# Interface mutations in a nanobody designed against an anti-sigma factor antagonist

Target (bacterial anti-sigma factor antagonist): MEILKTEEHGVIILSPDGRLDSNSAPILEQEIGLIDSDDKGHHLLLDFSRVEYISSAGLRVVLKTVKERQTASKAFAVSNMQDHVREVFEISGFDSYVTIHHDTLKAIESFKV

Starting nanobody (VHH): QVQLVESGGGLVQAGDSLRLSCAASGRTDGILYMGWFRQAPGKERERVASINLNLGIGDYADSVKGRFTISRDNAKRTLYLQMNTLKPEDTAVYYCAALLPDFPLYWGQGTQVTVSS

Folding the sequences together gives this model.
């Protein structure tokens, strides 16, 4: 799994490519942990436009990130989910706990409150 | 490896009730979540209700809260959706879905619910 990392206006954007499953979820989790350990107060956006599949292991990483960033008062959102990936979030009820945007640009704007 | 078969759909009038059933078969012991989605013509498929099979806690779309109830039997092989106070906007094909840890969602073939005014 490749993860593109960019930064715009105090928002770090991670863009995973491929399947977010039990083999690849730890890779995303490690990248998030590195950002959180930097302690620069950046907001975090996961751009899921290239995420083709998500398993329960991937959902757990996202949920862990929500809880940890909420505790640290750091914003977190996910954008650009494909329909079948969004349906996984919906069946699990995680769409109630995760801020989800259809568009990455709107997600970035939402952090500028 | 998981098969889902919906039943209980039909044509009803506004205000009526229906109960949908979803029979799960195959390798069902790994299912984490089950739920109901619906798709009206020309619309995106939407989650109606879902349940965490370990905790037994249901979650509902705002449009159906207080009217629909999701439940399962003790063996967790049959999922139910009790739909009360049906409205014309509830008209859709209703799909049963199951989430396993490392597989995509499994889907049934759907059952039509039509609510006439």
């Amino acid at each position: 799994m490749e993860i593109l990392k960019t930064e715009e206006h105090g928002v770090i954007i991670l863009s995973p490519d491929g399947r977010l499953d039990s083999n690849s979820a730890p890779i995303l989790e490690q990248e998030i942990g590195l950002i959180d350990s930097d302690d620069k107060g950046h907001h975090l956006l996961l751009d899921f436009s290239r995420v083709e599949y998500i398993s329960s292991a991937g959902l757990r990483v996202v949920l862990k990130t929500v809880k940890e960033r909420q505790t640290a008062s750091k914003a977190f959102a996910v954008s650009n989910m494909q329909d079948h990936v969004r349906e996984v979030f919906e069946i699990s009820g995680f769409d109630s706990y995760v801020t989800i945007h259809h568009d990455t640009l709107k997600a970035i704007e939402s952090f500028k409150v | 490896q998981v098969q889902l078969v919906e039943s209980g759909g039909g044509l009803v009038q506004a205000g009526d009730s229906l109960r949908l059933s979803c029979a799960a078969s195959g390798r069902t012991d790994g299912i984490l979540y089950m739920g109901w989605f619906r798709q009206a013509p020309g619309k995106e498929r939407e989650r109606v209700a879902s349940i965490n099979l370990n905790l037994g806690i249901g979650d509902y779309a705002d449009s159906v809260k207080g009217r629909f109830t999701i439940s399962r039997d003790n063996a967790k092989r049959t999922l139910y959706l009790q739909m009360n106070t049906l409205k014309p906007e509830d008209t859709a094909v209703y799909y049963c879905a199951a989430l396993l840890p490392d597989f995509p969602l499994y889907w049934g073939q759907g059952t039509q619910v039509t609510v006439s005014s």

The site centered on a target helix bearing Glu87, Val88, Glu90 and Ile91, with target Tyr53, Ser55 and Ser56 nearby. The nanobody met it through framework and CDR residues. All structures and binding effects below were computed, not measured. Numbering is sequential along each chain, not by an antibody scheme. Each variant was compared with its parent, the best design up to that point.

## 1. D59E and L99V

Taken together, D59E and L99V were predicted to strongly disfavor binding. No reliable complex was obtained. In CDR2, Glu59 retained a negative charge that had lain near target Asp95. In CDR3, the shorter Val99 may have fallen short of target Val88 and Ile91, against which leucine had packed.

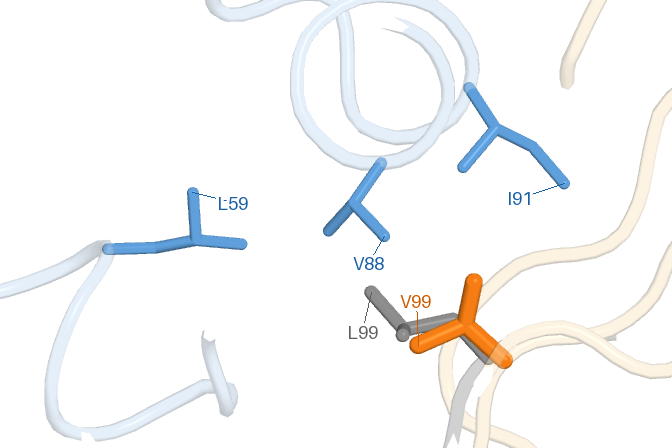
L99V near target Leu59, Val88 and Ile91, with the old side chain gray, the new one orange and target residues blue. Each close-up shows one of several predicted models, with close polar atoms joined by dashes; the discussion ignores those that don't recur across predictions.

## 2. M34V, D59I and D102E

The M34V/D59I/D102E mutant was expected to bind more tightly than the parent, and replaced it. Ile59 packed against target Gly93 and removed the like charge beside target Asp95, which now formed a salt bridge with binder Arg47. This plausibly helped, although no mutation was isolated. Glu102 kept the backbone hydrogen bond to target Tyr53 but lost aspartate's bonds to target Ser22 and Ser55. CDR1 position 34 still only grazed target Ile91.

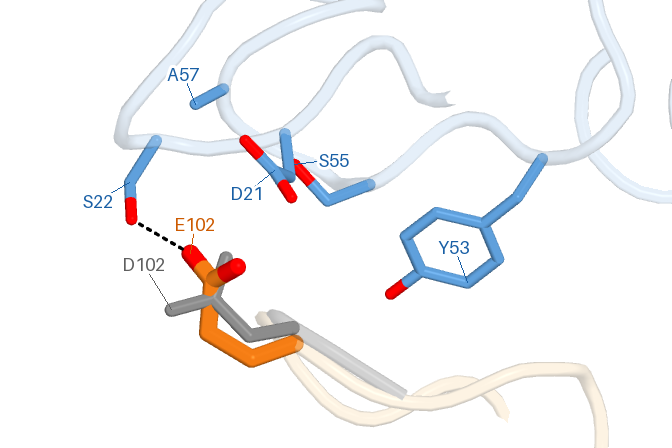
D102E near target Ser22, Tyr53 and Ser55.

## 3. E102T, P104Y and L105W

Swapping in E102T, P104Y and L105W left a much weaker predicted binder. Its placement was uncertain. Binder Pro104 had rested on target Tyr53, and Leu105 on target Glu87, Val88 and Ile91, so the larger rings may have crowded CDR3.

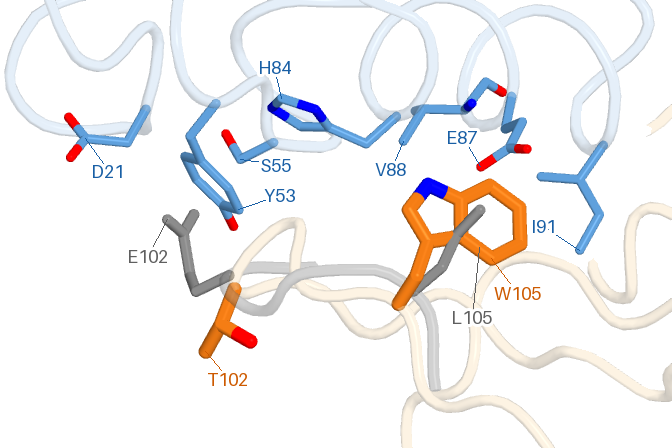
L105W and E102T, overlaid on the parent's pose, near target Tyr53, Glu87, Val88 and Ile91.

## 4. P101A and P104I

Carrying P101A and P104I, the binder was predicted to attach more firmly, and became the parent. Neither new residue made steady contact, so the hydrogen bonds from position 101 to target Ser56 and the packing of 104 on target Tyr53 disappeared. However, binder Phe103 exchanged its backbone bond to Tyr53 for packing against target Tyr53, Ser55 and Ser56. Removing both prolines may have let the loop seat this ring better.

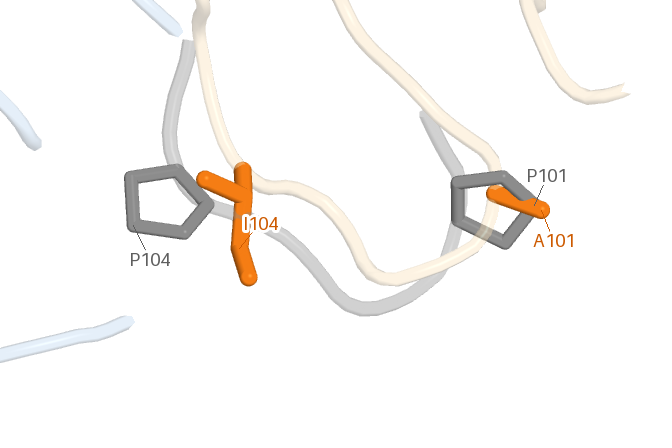
P101A and P104I, with the old binder overlaid on the new pose and no target residue close enough to draw.

## 5. Y33W and F103L

Y33W with F103L was expected to weaken the complex greatly. Trp33 in CDR1 covered target Ile91 and Ser92 as tyrosine had, but Leu103 no longer reached target Tyr53, suggesting a role for the aromatic ring. Binder Arg45 also lost its salt bridge to target Glu87, and Arg47 a backbone bond to target Glu90.

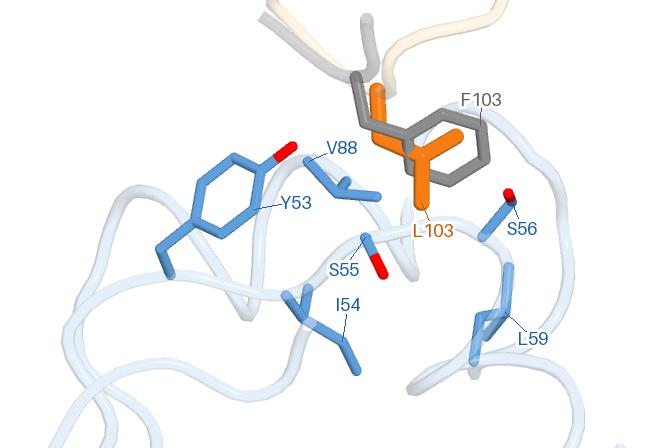
F103L near target Tyr53, Ser55, Ser56, Leu59 and Val88.

## 6. A101S and I104R

Relative to the parent, A101S with I104R had about the same predicted affinity, and the parent was kept. Neither position engaged the target steadily before or after, which probably explains why polar and charged side chains were tolerated.

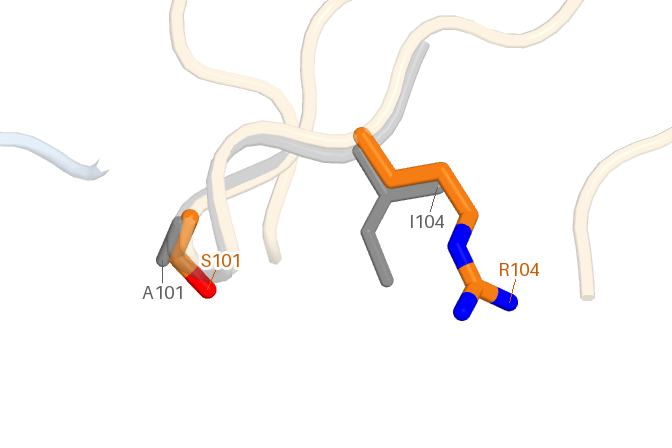
I104R and A101S, with no target residue close enough to draw.

## 7. G35M and L99Y

In combination, G35M and L99Y appeared highly unfavorable for modelled binding. No dependable arrangement emerged. Binder Gly35 had just brushed target Ile91, which Leu99 also contacted, and enlarging both may have left that isoleucine too little room.

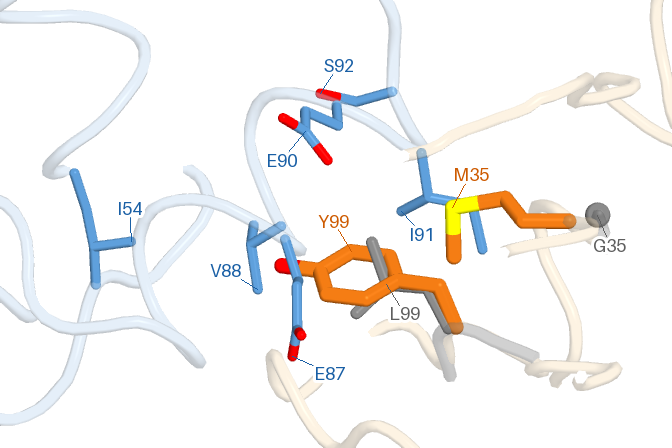
L99Y and G35M, overlaid on the parent's pose, near target Val88, Ile91 and Ser92.

## 8. L99I and L105W

The L99I/L105W mutant was expected to bind far less tightly than the parent. It could not be docked with confidence. Both leucines had packed on target Val88 and Ile91. The replacements remained hydrophobic, suggesting that shape also mattered: isoleucine branches nearer the backbone, and tryptophan is much bulkier.

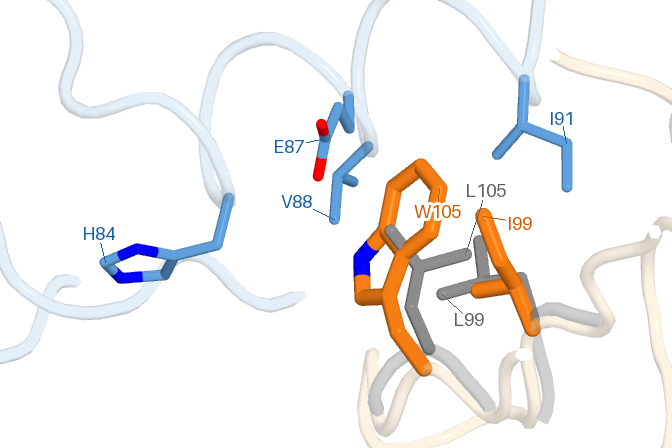
L105W and L99I, overlaid on the parent's pose, near target Glu87, Val88 and Ile91.

## 9. E102W and F103I

Introducing E102W and F103I gave a far weaker predicted binder. The interface was left undefined. The pair removed an acidic side chain and the ring that had lain against target Tyr53, Ser55, Ser56, Leu59 and Val88, a surface isoleucine probably covered less well.

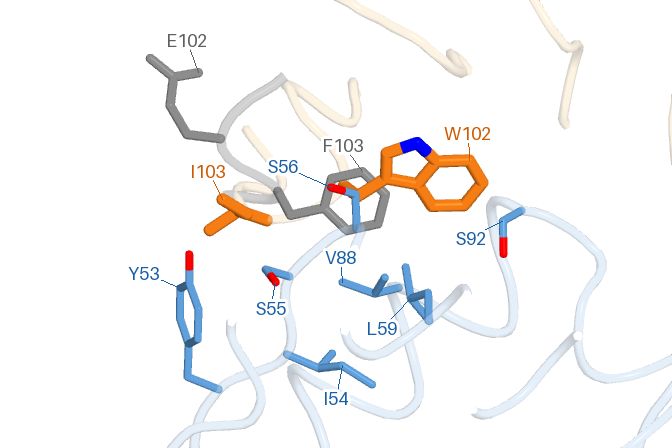
F103I and E102W near target Tyr53, Ser56, Leu59 and Val88.

## 10. E102D and F103Y

With E102D and F103Y, the binder was predicted to hold the target more firmly, and both mutations were carried forward. Asp102 kept the backbone bond to target Tyr53, and Tyr103 packed on the same residues as phenylalanine. Charge and aromaticity were preserved, but the contacts did not explain the gain.

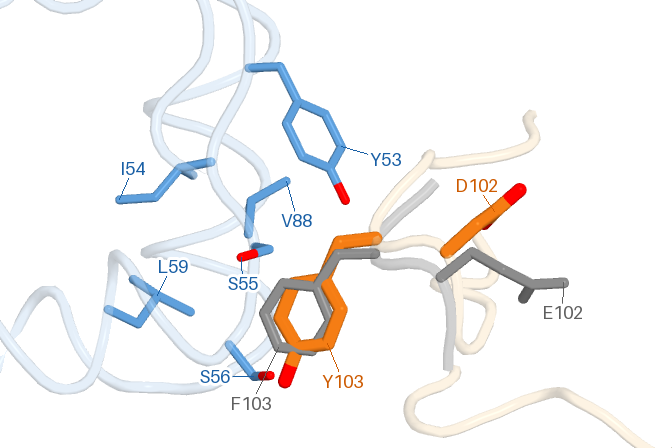
F103Y and E102D near target Tyr53, Ser55, Ser56 and Leu59.

## 11. L53A, A101P and Y103F

L53A, A101P and Y103F together were expected to leave the complex about as stable, so the parent stayed. Binder positions 53 (CDR2) and 101 had no steady contacts in either form. Phe103 reproduced tyrosine's packing, suggesting that the ring mattered more than its hydroxyl.

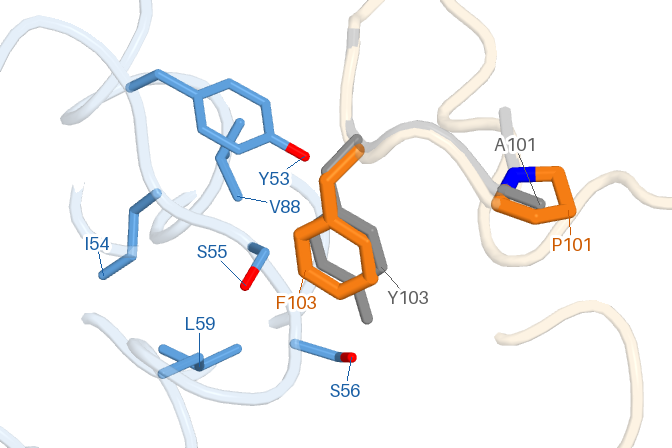
Y103F and A101P near target Tyr53, Ser55, Ser56 and Leu59.

## 12. Y103R and L105R

Against the parent, Y103R with L105R was predicted to bind much worse. No credible binding mode resulted. Both original residues had packed on target Val88, and placing two positive charges against this nonpolar surface was probably costly, despite nearby target Glu87.

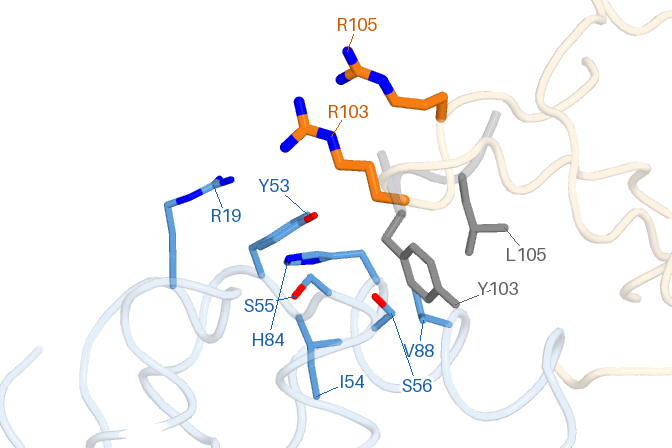
Y103R and L105R, overlaid on the parent's pose, near target Tyr53, His84 and Val88.

## 13. S50H and Y103N

As a pair, S50H and Y103N sharply disfavored computed binding. The binder found no well-supported position. Ser50 in CDR2 had hydrogen-bonded to the backbone of target Ile91, where histidine may not have fitted. The small, polar Asn103 offered little to replace the ring's packing.

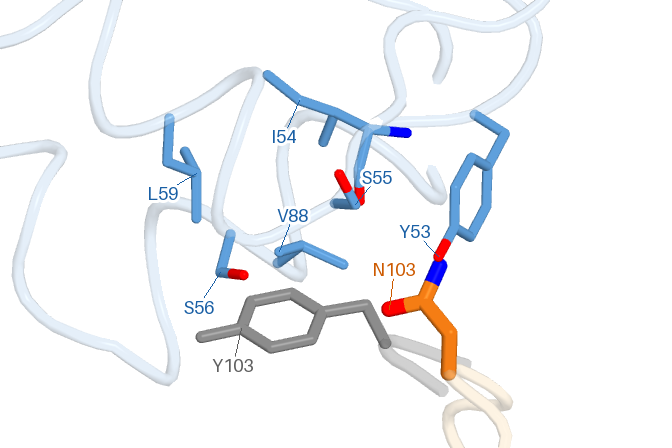
Y103N, overlaid on the parent's pose, near target Tyr53, Ser56, Leu59 and Val88.

## 14. D102V and Y103H

The D102V/Y103H mutant was expected to bind much less tightly. Val102 lacked the charge but kept the backbone bond to target Tyr53. His103 still packed on target Tyr53, Ser55 and Ser56 and gained a hydrogen bond to Ser56, yet missed target Leu59 and Val88. The new bond apparently did not offset these losses.

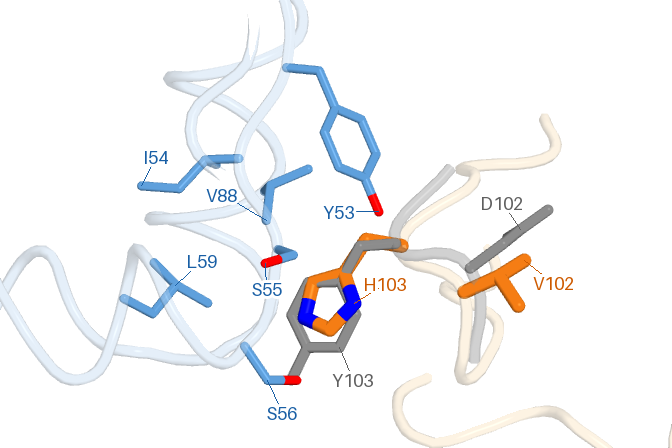
Y103H and D102V near target Tyr53, Ser56, Leu59 and Val88.

## 15. I59G and I104T

Substituting I59G and I104T produced a much weaker predicted binder. Gly59 gave up the packing on target Gly93, and binder Leu105 lost contact with target Val88. Binder Glu44 also lost a hydrogen bond to target His102. Because Ile104 had only skimmed target Tyr53, position 59 was the likelier cause.

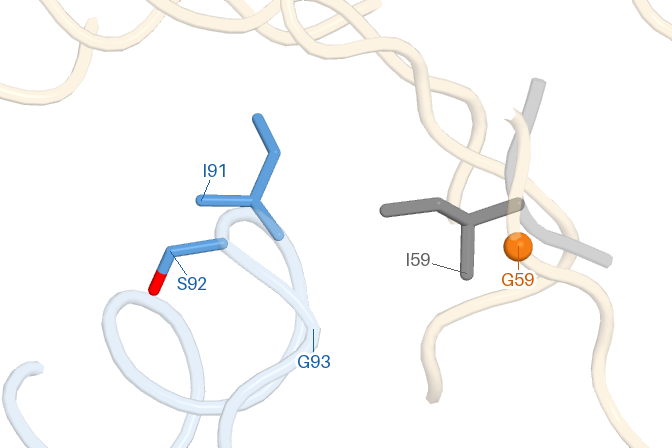
I59G near target Ile91, Ser92 and Gly93.

## 16. I59L and L99M

Bearing I59L and L99M, the binder was predicted to attach far less firmly. Met99 still packed on target Val88 and Ile91, but binder Leu59 made only glancing contact around target Gly93. Binder Phe37 and Arg47 also lost contacts with target Glu90, suggesting that even conservative changes could unsettle the framework's fit.

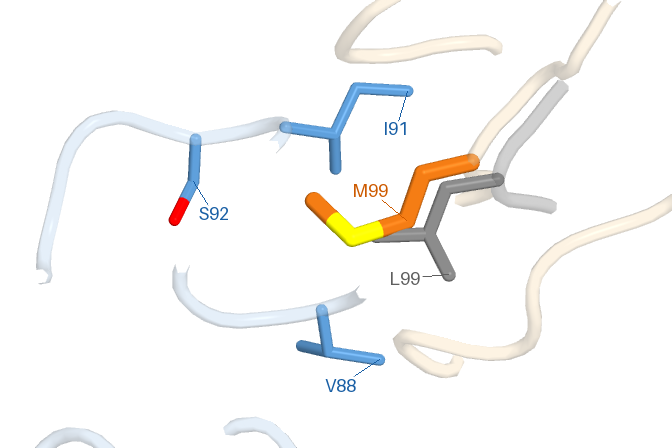
L99M near target Val88, Ile91 and Ser92.

## 17. Y33F, S50R and L105V

Y33F, S50R and L105V were together expected to weaken the complex severely. Phe33 preserved tyrosine's packing, but Arg50 lost serine's hydrogen bond to target Ile91, and the shorter Val105 no longer reached that residue. Binder Glu44 lost its salt bridge to target Arg86. A new hydrogen bond from binder Trp107 to target Glu87 apparently did not compensate.

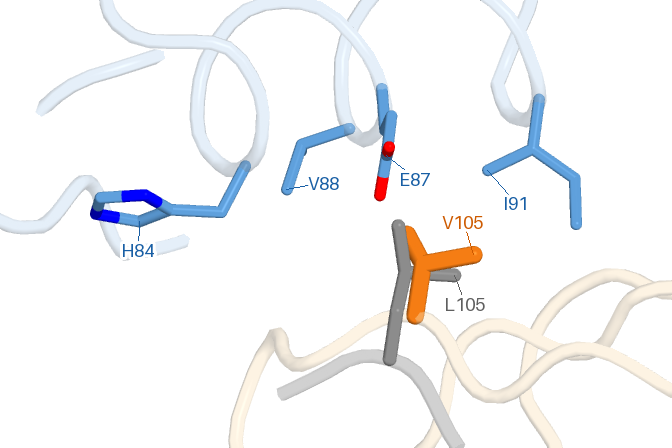
L105V near target Glu87, Val88 and Ile91.

## Final design and target preferences

Variant 10 was best overall, with a confidently modelled interface and far better predicted binding than the start. It carried M34V, D59I, P101A, F103Y and P104I, with position 102 restored to aspartate.

Final nanobody: QVQLVESGGGLVQAGDSLRLSCAASGRTDGILYVGWFRQAPGKERERVASINLNLGIGIYADSVKGRFTISRDNAKRTLYLQMNTLKPEDTAVYYCAALLADYILYWGQGTQVTVSS

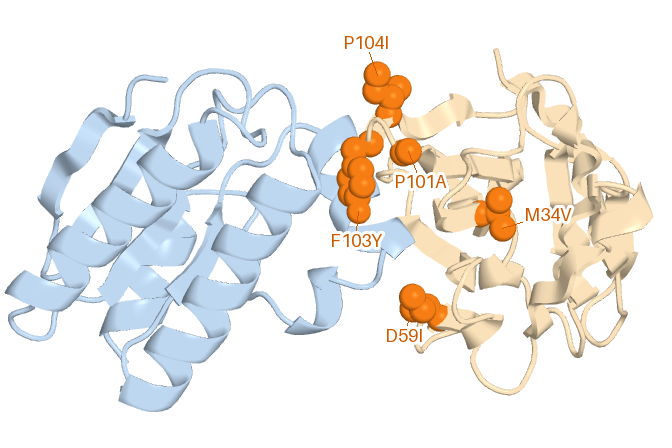
The final complex, with the target pale blue, the binder pale orange and side chains that differ from the start as orange spheres.

Because mutations were always combined, preferences at single positions remain inferences. The predictions favored close packing around target Ile91, supplied by binder Tyr33, Phe37, Leu99 and Leu105, with a small Ser50 bonding to its backbone. They also favored tyrosine or phenylalanine at binder position 103, spanning target Tyr53 to Val88, an acidic residue at 102, and isoleucine at 59 against target Gly93. Framework Glu44, Arg45 and Arg47 provided complementary charges for target Arg86, Glu87 and Asp95, respectively. Binder positions 53 and 101 were permissive, and 104 accepted arginine.

The predictions argued against replacing either CDR3 leucine at 99 or 105, enlarging binder position 35 or 50, placing a negative charge beside target Asp95, or giving position 103 an aliphatic, charged or smaller polar side chain.